A tryptophan on a helix of the target, a fibroblast growth factor from Clupeocephala, marks a binding site that extends across neighboring strands and loops. The binder is a 63-residue minibinder. Its structures and all effects on binding are computed predictions, not measurements.

Target sequence: MDLHWALVCVAVLLSVYVRSERSEMDANRDQASRLRHMWLLSIKESNMRQDAFSTDVYSVGKGKTYQLLYCRVGIGYHLQIQPNGTVRGVHEPTEHSWLKVFAVKPGVVGIHAVKSKLYLCMNNDGVAQGKTKFSADCLFKEHLEENHYTTYSSAAHPGLYLALSHRGHLRRGDSVGPHHASSHFLPRKVTVS

Starting binder: MSEKKRQALAEVNQKLKANGFTRELTEEEVEESLRDYPYIDDSYSLDQLSIFFLGTAVRFFEQ

Folding the sequences together gives this model.
Amino acid sequence: MDLHWALVCVAVLLSVYVRSERSEMDANRDQASRLRHMWLLSIKESNMRQDAFSTDVYSVGKGKTYQLLYCRVGIGYHLQIQPNGTVRGVHEPTEHSWLKVFAVKPGVVGIHAVKSKLYLCMNNDGVAQGKTKFSADCLFKEHLEENHYTTYSSAAHPGLYLALSHRGHLRRGDSVGPHHASSHFLPRKVTVS
Amino acid sequence: MSEKKRQALAEVNQKLKANGFTRELTEEEVEESLRDYPYIDDSYSLDQLSIFFLGTAVRFFEQ
Repeated sequence: MDLHWALVCVAVLLSVYVRSERSEMDANRDQASRLRHMWLLSIKESNMRQDAFSTDVYSVGKGKTYQLLYCRVGIGYHLQIQPNGTVRGVHEPTEHSWLKVFAVKPGVVGIHAVKSKLYLCMNNDGVAQGKTKFSADCLFKEHLEENHYTTYSSAAHPGLYLALSHRGHLRRGDSVGPHHASSHFLPRKVTVS
Repeated sequence: MSEKKRQALAEVNQKLKANGFTRELTEEEVEESLRDYPYIDDSYSLDQLSIFFLGTAVRFFEQ
């Protein structure tokens, strides 16, 4: 009889403990969701002020640092964002290859083309395009891979990668993974003198 | 940490408290996140720094 009561008490205590852990995990998930929402709203509010992550501070070019995004695929291409929003690679950098990569939180960046004043964005189909307004579609996870190349994947649309073909044309982000040379970039810092 | 970064951190922590969070983001957590982002300096506006620090809280509070 004492053994039966001891087993019942242990079973009850274990079930209470398990329910308590589930409730704490649910509360933590809710807090994380609220915090992410606050973060996204703060980005939207900054864009409404027309000053968030603007490159106008960088436009004078004197002593400022920019990045080129060099993709290893094919003969090697520098990412460019043309004024009409077309994204492609060119072997020799152009004025549209001058980028400002800016972090919005650890591991997540935006990419701004200094000359065209467009942000690199990717839709849910994995098509990258330059856009005038910075939105959640313009957030990329920046990840240093084991081979020392960097990949850029859509934060809003997981599993979609920024990629170029062997001929330097934009590839759909759903056509490659992080192990493919088409998605492998070297961010190169350059300083305008 | 610079005075500007401390001001941004204080603003983030005020926003967290106003939204019911009891945990604060610490200077050590901010300095850890900035180690990999040396280009985030005081040329960033308070608004930009605050956005980055709020994003830092997103990362650390999920752990």

The binder's third helix lies against that tryptophan, W39, and reaches the target's A103 to P106 stretch. Each trial mutates the baseline, the best design so far, which is replaced only when a variant ranks better.

What does G55F do in the binder's third helix? It ranks far worse. The glycine lies just within reach of the target's W39, V104, K105 and P106, and with phenylalanine there the binder cannot be placed reliably. The gap is probably too tight for a ring.

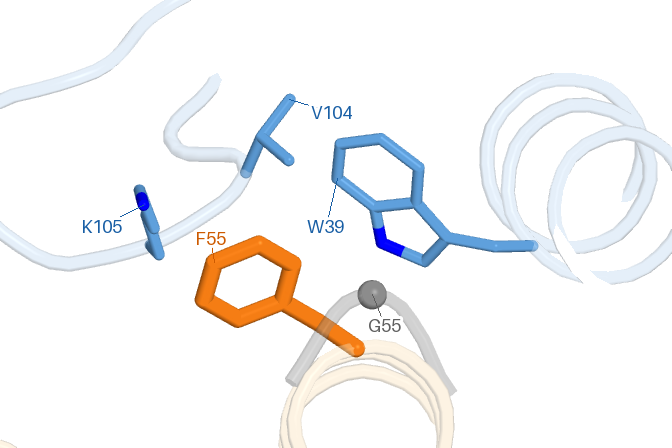
G55F beside the target's W39, V104 and K105, with the old side chain gray, the new one orange and target residues blue. Only one of the repeated predictions is pictured each time, with dashes for its possible hydrogen bonds; the description keeps to bonds found in a majority of the models.

How does I51L, a turn earlier, compare? It ranks about the same. Isoleucine rests on the target's S42, I43 and F53 and makes a backbone hydrogen bond to W39. Leucine keeps S42 and I43 and trades the rest for V104, so either greasy shape seems acceptable.

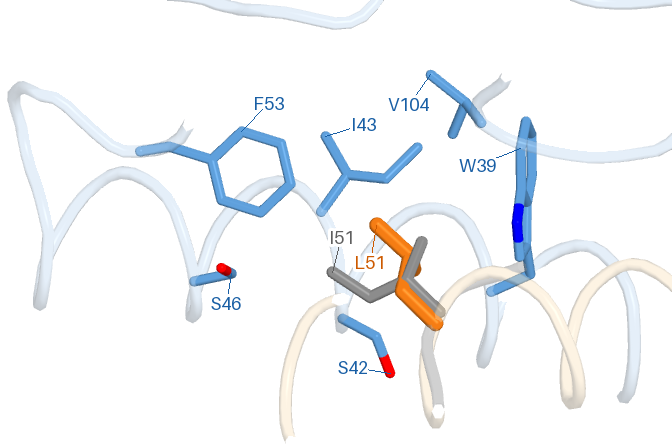
I51L among the target's W39, S42, I43, S46, F53 and V104.

What follows from Y44F in the binder's loop? The design ranks worse, and its position on the target becomes uncertain. The tyrosine only brushes the target's F102 and A103. Its hydroxyl may help hold the loop, but such light contacts do not explain the loss.

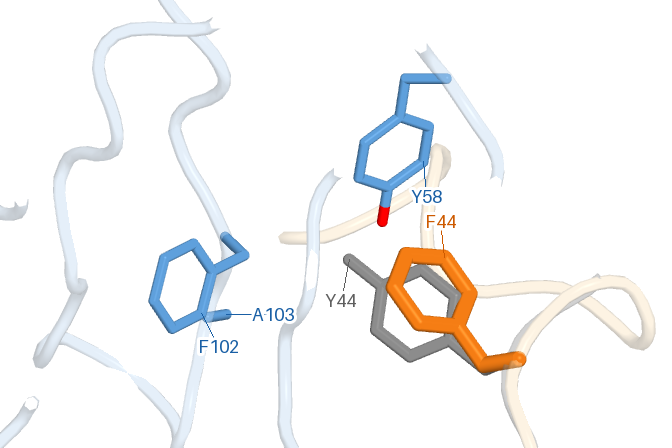
Y44F, laid onto the baseline's pose, near the target's Y58, F102 and A103.

And Y39R, in the same loop? This ranks better and becomes the baseline. The tyrosine grazes the target's V101, A103 and K189, whereas arginine lies against V101 and forms a salt bridge with E142. A long, positive side chain appears to suit a hydrophobic surface with an acid beside it.

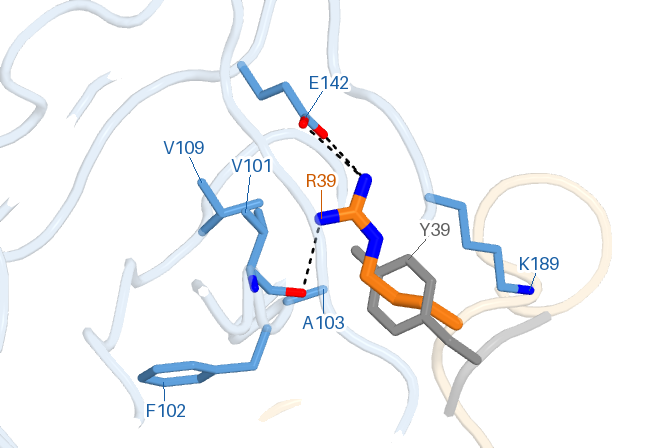
Y39R with the target's V101, F102, A103, V109, E142 and K189.

How does the same swap fare nearby, as Y37R? It ranks far worse, with no dependable binding arrangement. The binder's tyrosine covers the target's P106 and G107 and hydrogen bonds to the G107 backbone. Aromatic rings sit well against proline, and a flexible, charged arginine is probably a poor substitute.

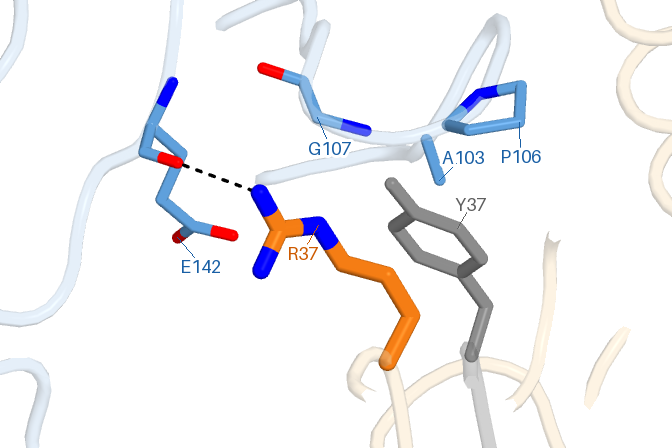
Y37R near the target's A103, P106, G107 and E142.

What happens with L16S and I40R together? The pair ranks far worse, and the model cannot settle on a complex. In the baseline, L16 of the first helix skims the target's L35 and M38, while I40 in the loop leans on A103. Both mutations replace a hydrophobic side chain with a polar one, and either could be responsible.

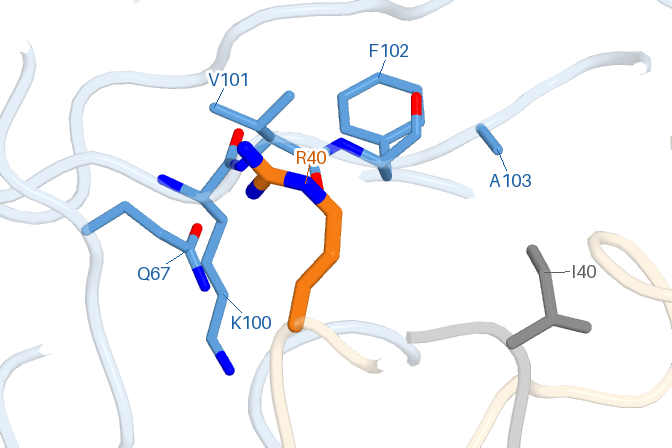
I40R, laid onto the baseline's pose, near the target's Q67 and K100 to A103.

What does I51L do now that the binder carries R39? Again the ranking hardly moves. Leucine retains isoleucine's contacts with the target's S42, I43 and V104 and the backbone bond to W39, and adds packing against W39 and F53. The binder's K15 also gains a hydrogen bond to S42, yet these additions bring no clear predicted benefit.

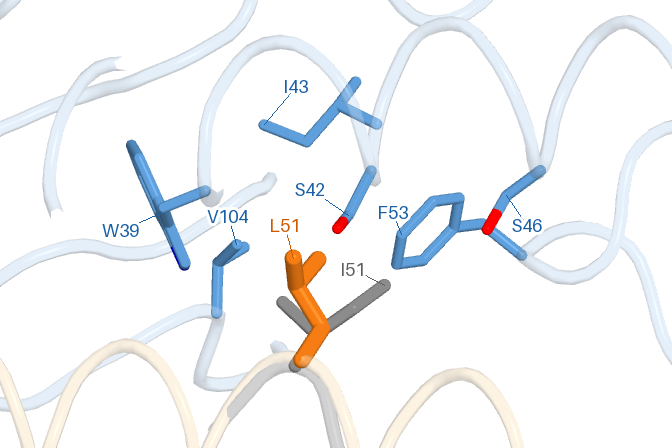
I51L with the target's W39, S42, I43, S46, F53 and V104.

Where do L16D and D47E leave the design? It ranks worse, and the binder shifts. D16, like the leucine, only grazes the target's L35 and M38, while E47 gives up aspartate's salt bridge to R49 and scarcely reaches S46. The binder's Y37 moves to the target's S59 and V60, and its R39 loses E142. An acid beside hydrophobic residues may be costly, but the two mutations cannot be separated.

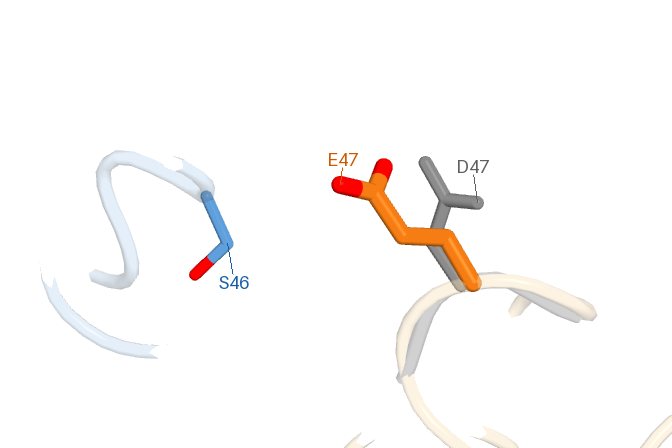
D47E near the target's S46, with the old binder laid onto the new pose.

What is the effect of Q48V in the third helix? The variant ranks worse. Glutamine lies against the target's F53, but valine only brushes A103, and the binder's I51 loses its backbone bond to W39. Valine may be too short to reach F53, and it is less at home in a helix.

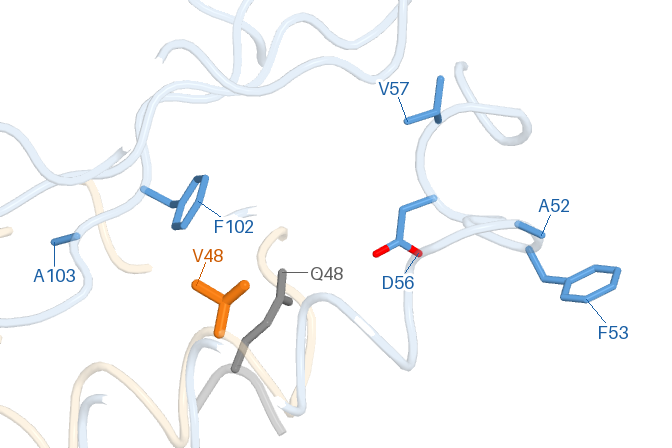
Q48V near the target's A52, F53, D56, V57, F102 and A103.

How about V58I, further along that helix? It ranks far better and is carried forward. Both residues touch the target's L35, R36 and W39, so the extra carbon plausibly fills the same hydrophobic hollow more snugly. Elsewhere, the binder's K15 gains a hydrogen bond to S42 and its R39 reaches F102, while I51 leaves V104.

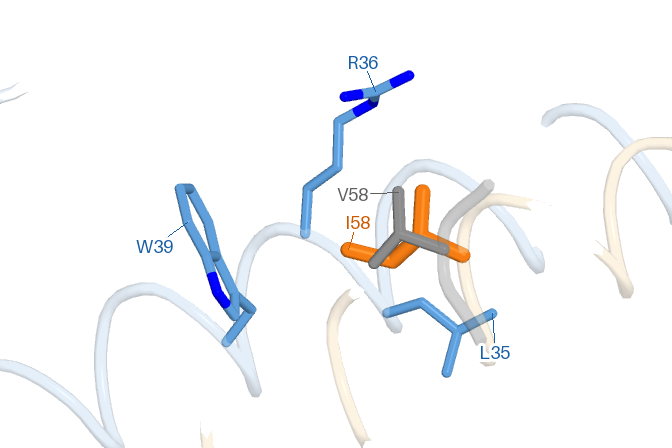
V58I against the target's L35, R36 and W39.

What comes of combining D41N and F52Y? Together they rank better, and both enter the baseline. Binder position 41 has no steady target contact before or after, and Y52 covers the target's A103 to P106 just as phenylalanine does. The binder's R39 gains a hydrogen bond to the V101 backbone but leaves F102, and Y37 loses its bond to G107. The removed charge or the added hydroxyl could be responsible, and the contacts do not say which.

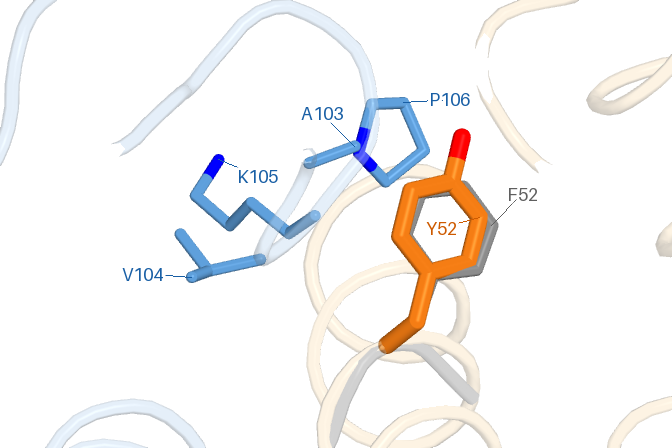
F52Y over the target's A103, V104, K105 and P106.

How does the binder respond to R39E? It ranks far worse and has no reliable placement. By now the arginine hydrogen bonds to the target's Q67 and V101 backbone, rests on V101 and A103, and pairs with E142. Glutamate cannot donate those bonds and would be expected to repel E142.

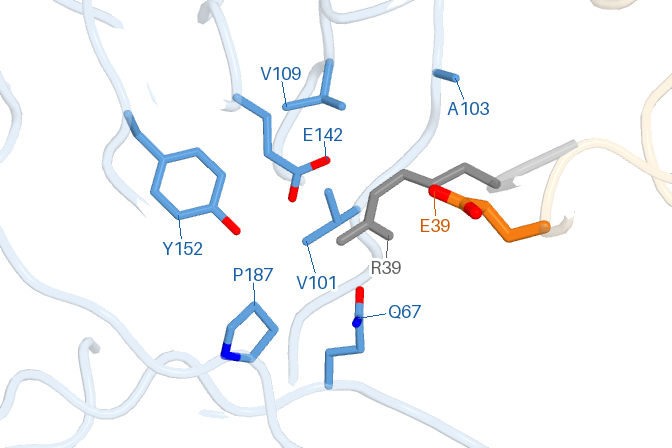
R39E, laid onto the baseline's pose, near the target's Q67, V101, A103, V109, E142 and Y152.

What if R39E is joined by Y52F? This too ranks far worse, leaving the complex uncertain. Phenylalanine covers the target's A103 to P106 in earlier baselines, and R39E alone causes a similar drop. The charge reversal is therefore the likely cause, and little is learned about the hydroxyl of the binder's Y52.

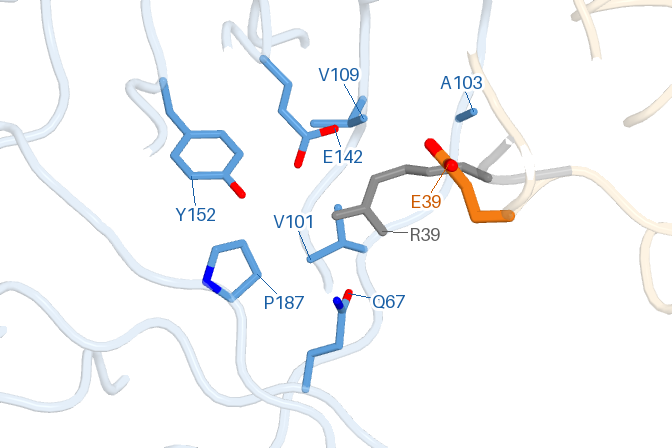
R39E from the paired variant, laid onto the baseline's pose, near the target's Q67, V101, A103 and E142.

What does N19M do in the first helix? The ranking is essentially unchanged. Methionine keeps asparagine's backbone bond to the target's R34 and its contact with M38, adding a backbone bond to Q31 and packing against R34 and L35. However, the binder's F21 loses R34 and M38, and K15 loses its bond to S42, so gains and losses may cancel.

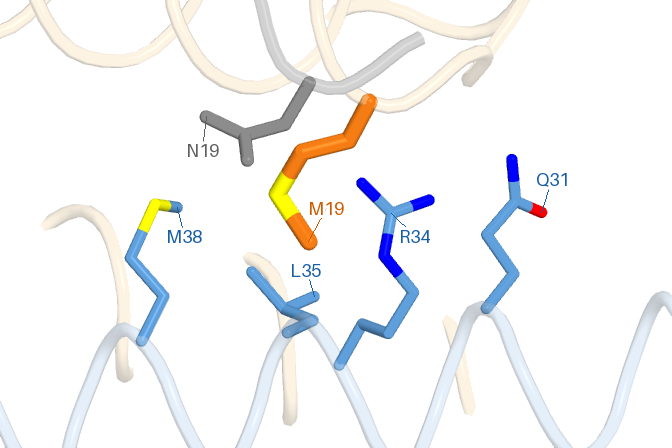
N19M beside the target's Q31, R34, L35 and M38.

How does E62F play out at the binder's C-terminal end? It ranks worse. Glutamate touches the target's A32 and forms a salt bridge with R36. Phenylalanine spreads over Q31, A32 and L35 but cannot pair with the arginine, and the binder's F61 loses L35, though L54 gains it. The charge pair seems worth more than the added hydrophobic surface.

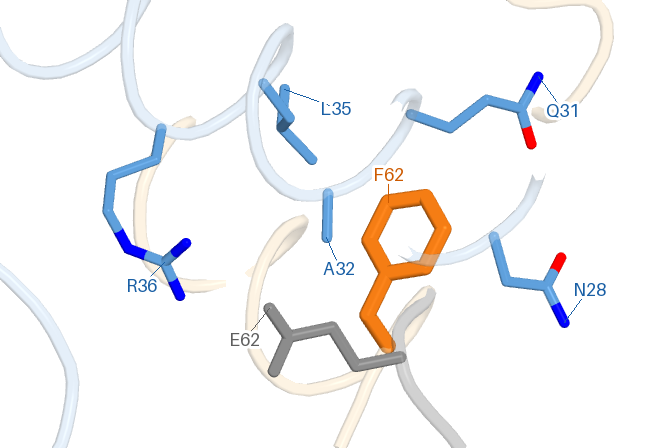
E62F near the target's N28, Q31, A32, L35 and R36.

And Y37M together with Q48E? The combination ranks far worse. M37 touches the target's A103 in place of tyrosine's P106 and G107. E48 forms a salt bridge with K100 but abandons glutamine's contacts with A52 and F53, including a hydrogen bond to the A52 backbone. The binder's R39 also loses its bond to V101. Neither mutation is isolated, though the result fits the earlier losses at both positions.

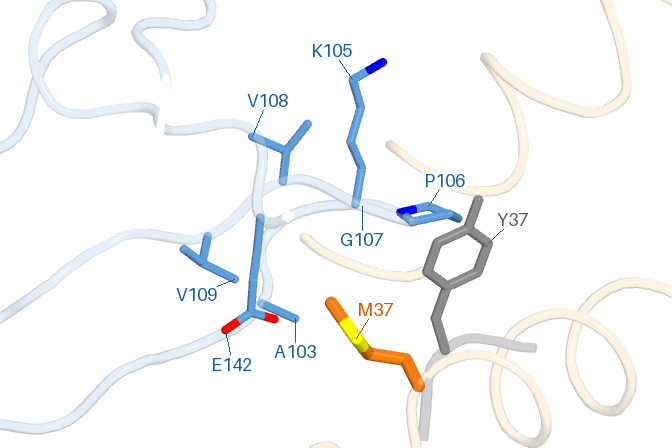
Y37M near the target's A103, K105 to V109, and E142.

What does R39G change? The design ranks far worse. Glycine makes no steady target contact, so the arginine's links to Q67, V101, A103 and E142 disappear, and the binder's Y44 loses its hydrogen bond to the A103 backbone. Since glycine brings no negative charge, the arginine itself appears to contribute, although a floppier loop may also play a part.

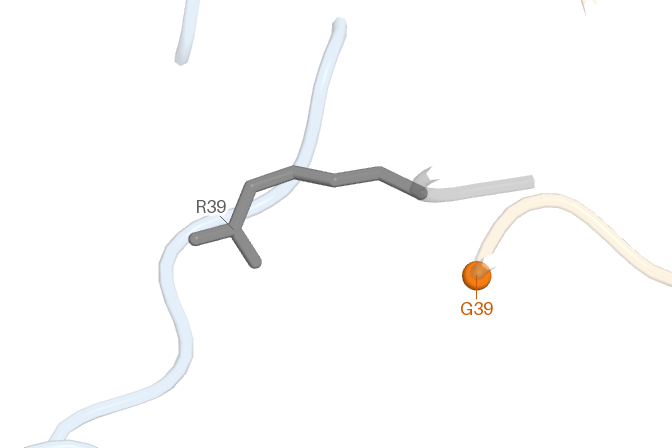
R39G, with the old binder laid onto the new pose and no target residue close enough to be drawn.

Where does D47S place the design? It ranks level with the baseline, which stands. The binder's aspartate hydrogen bonds to the target's S46, whereas serine makes only glancing contact with it. That bond seems to add little to predicted binding.

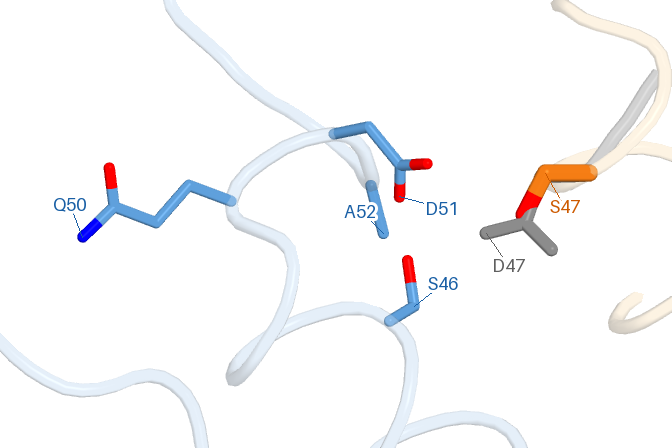
D47S near the target's S46, Q50, D51 and A52.

The best design overall carries Y39R, D41N, F52Y and V58I. It ranks far better than the start, and its interface is predicted with confidence.

Final binder: MSEKKRQALAEVNQKLKANGFTRELTEEEVEESLRDYPRINDSYSLDQLSIYFLGTAIRFFEQ

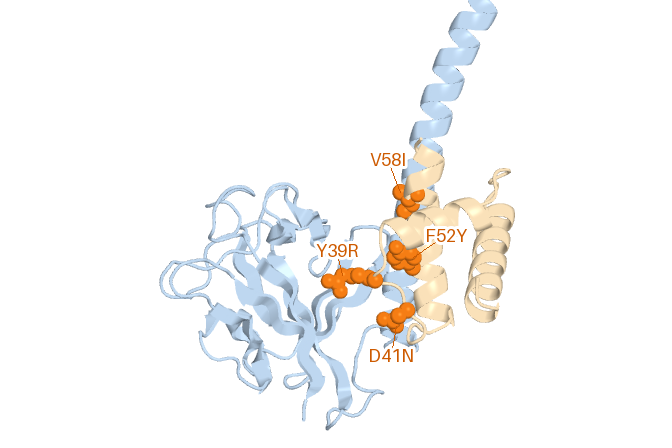
The final complex, with the target pale blue, the binder pale orange and side chains that differ from the start as orange spheres.

Against the target's helix, the predictions favor a close hydrophobic fit: isoleucine at binder position 58 on L35, R36 and W39, and isoleucine or leucine at 51 on S42 and I43. The binder's F21, L54 and F61 complete this surface, though they are untested. At the edges, glutamate at 62 pairs with the target's R36, and glutamine at 48 reaches A52 and F53.

Against the target's strands and the adjoining loop, the predictions favor arginine at binder position 39, reaching Q67, V101 and E142. They also favor tyrosine at 37 over P106 and G107, tyrosine at 44 beside F102 and A103, and a ring at 52, with tyrosine there supported only alongside N41. Methionine at 19 and serine at 47 are tolerated.

The changes to avoid are bulk at binder position 55, an acid or glycine at 39, and loss of the ring at 37, the hydroxyl at 44, the glutamine at 48 or the charge at 62. Polar replacements at 16 and 40 are also suspect, though they appear only in paired mutations.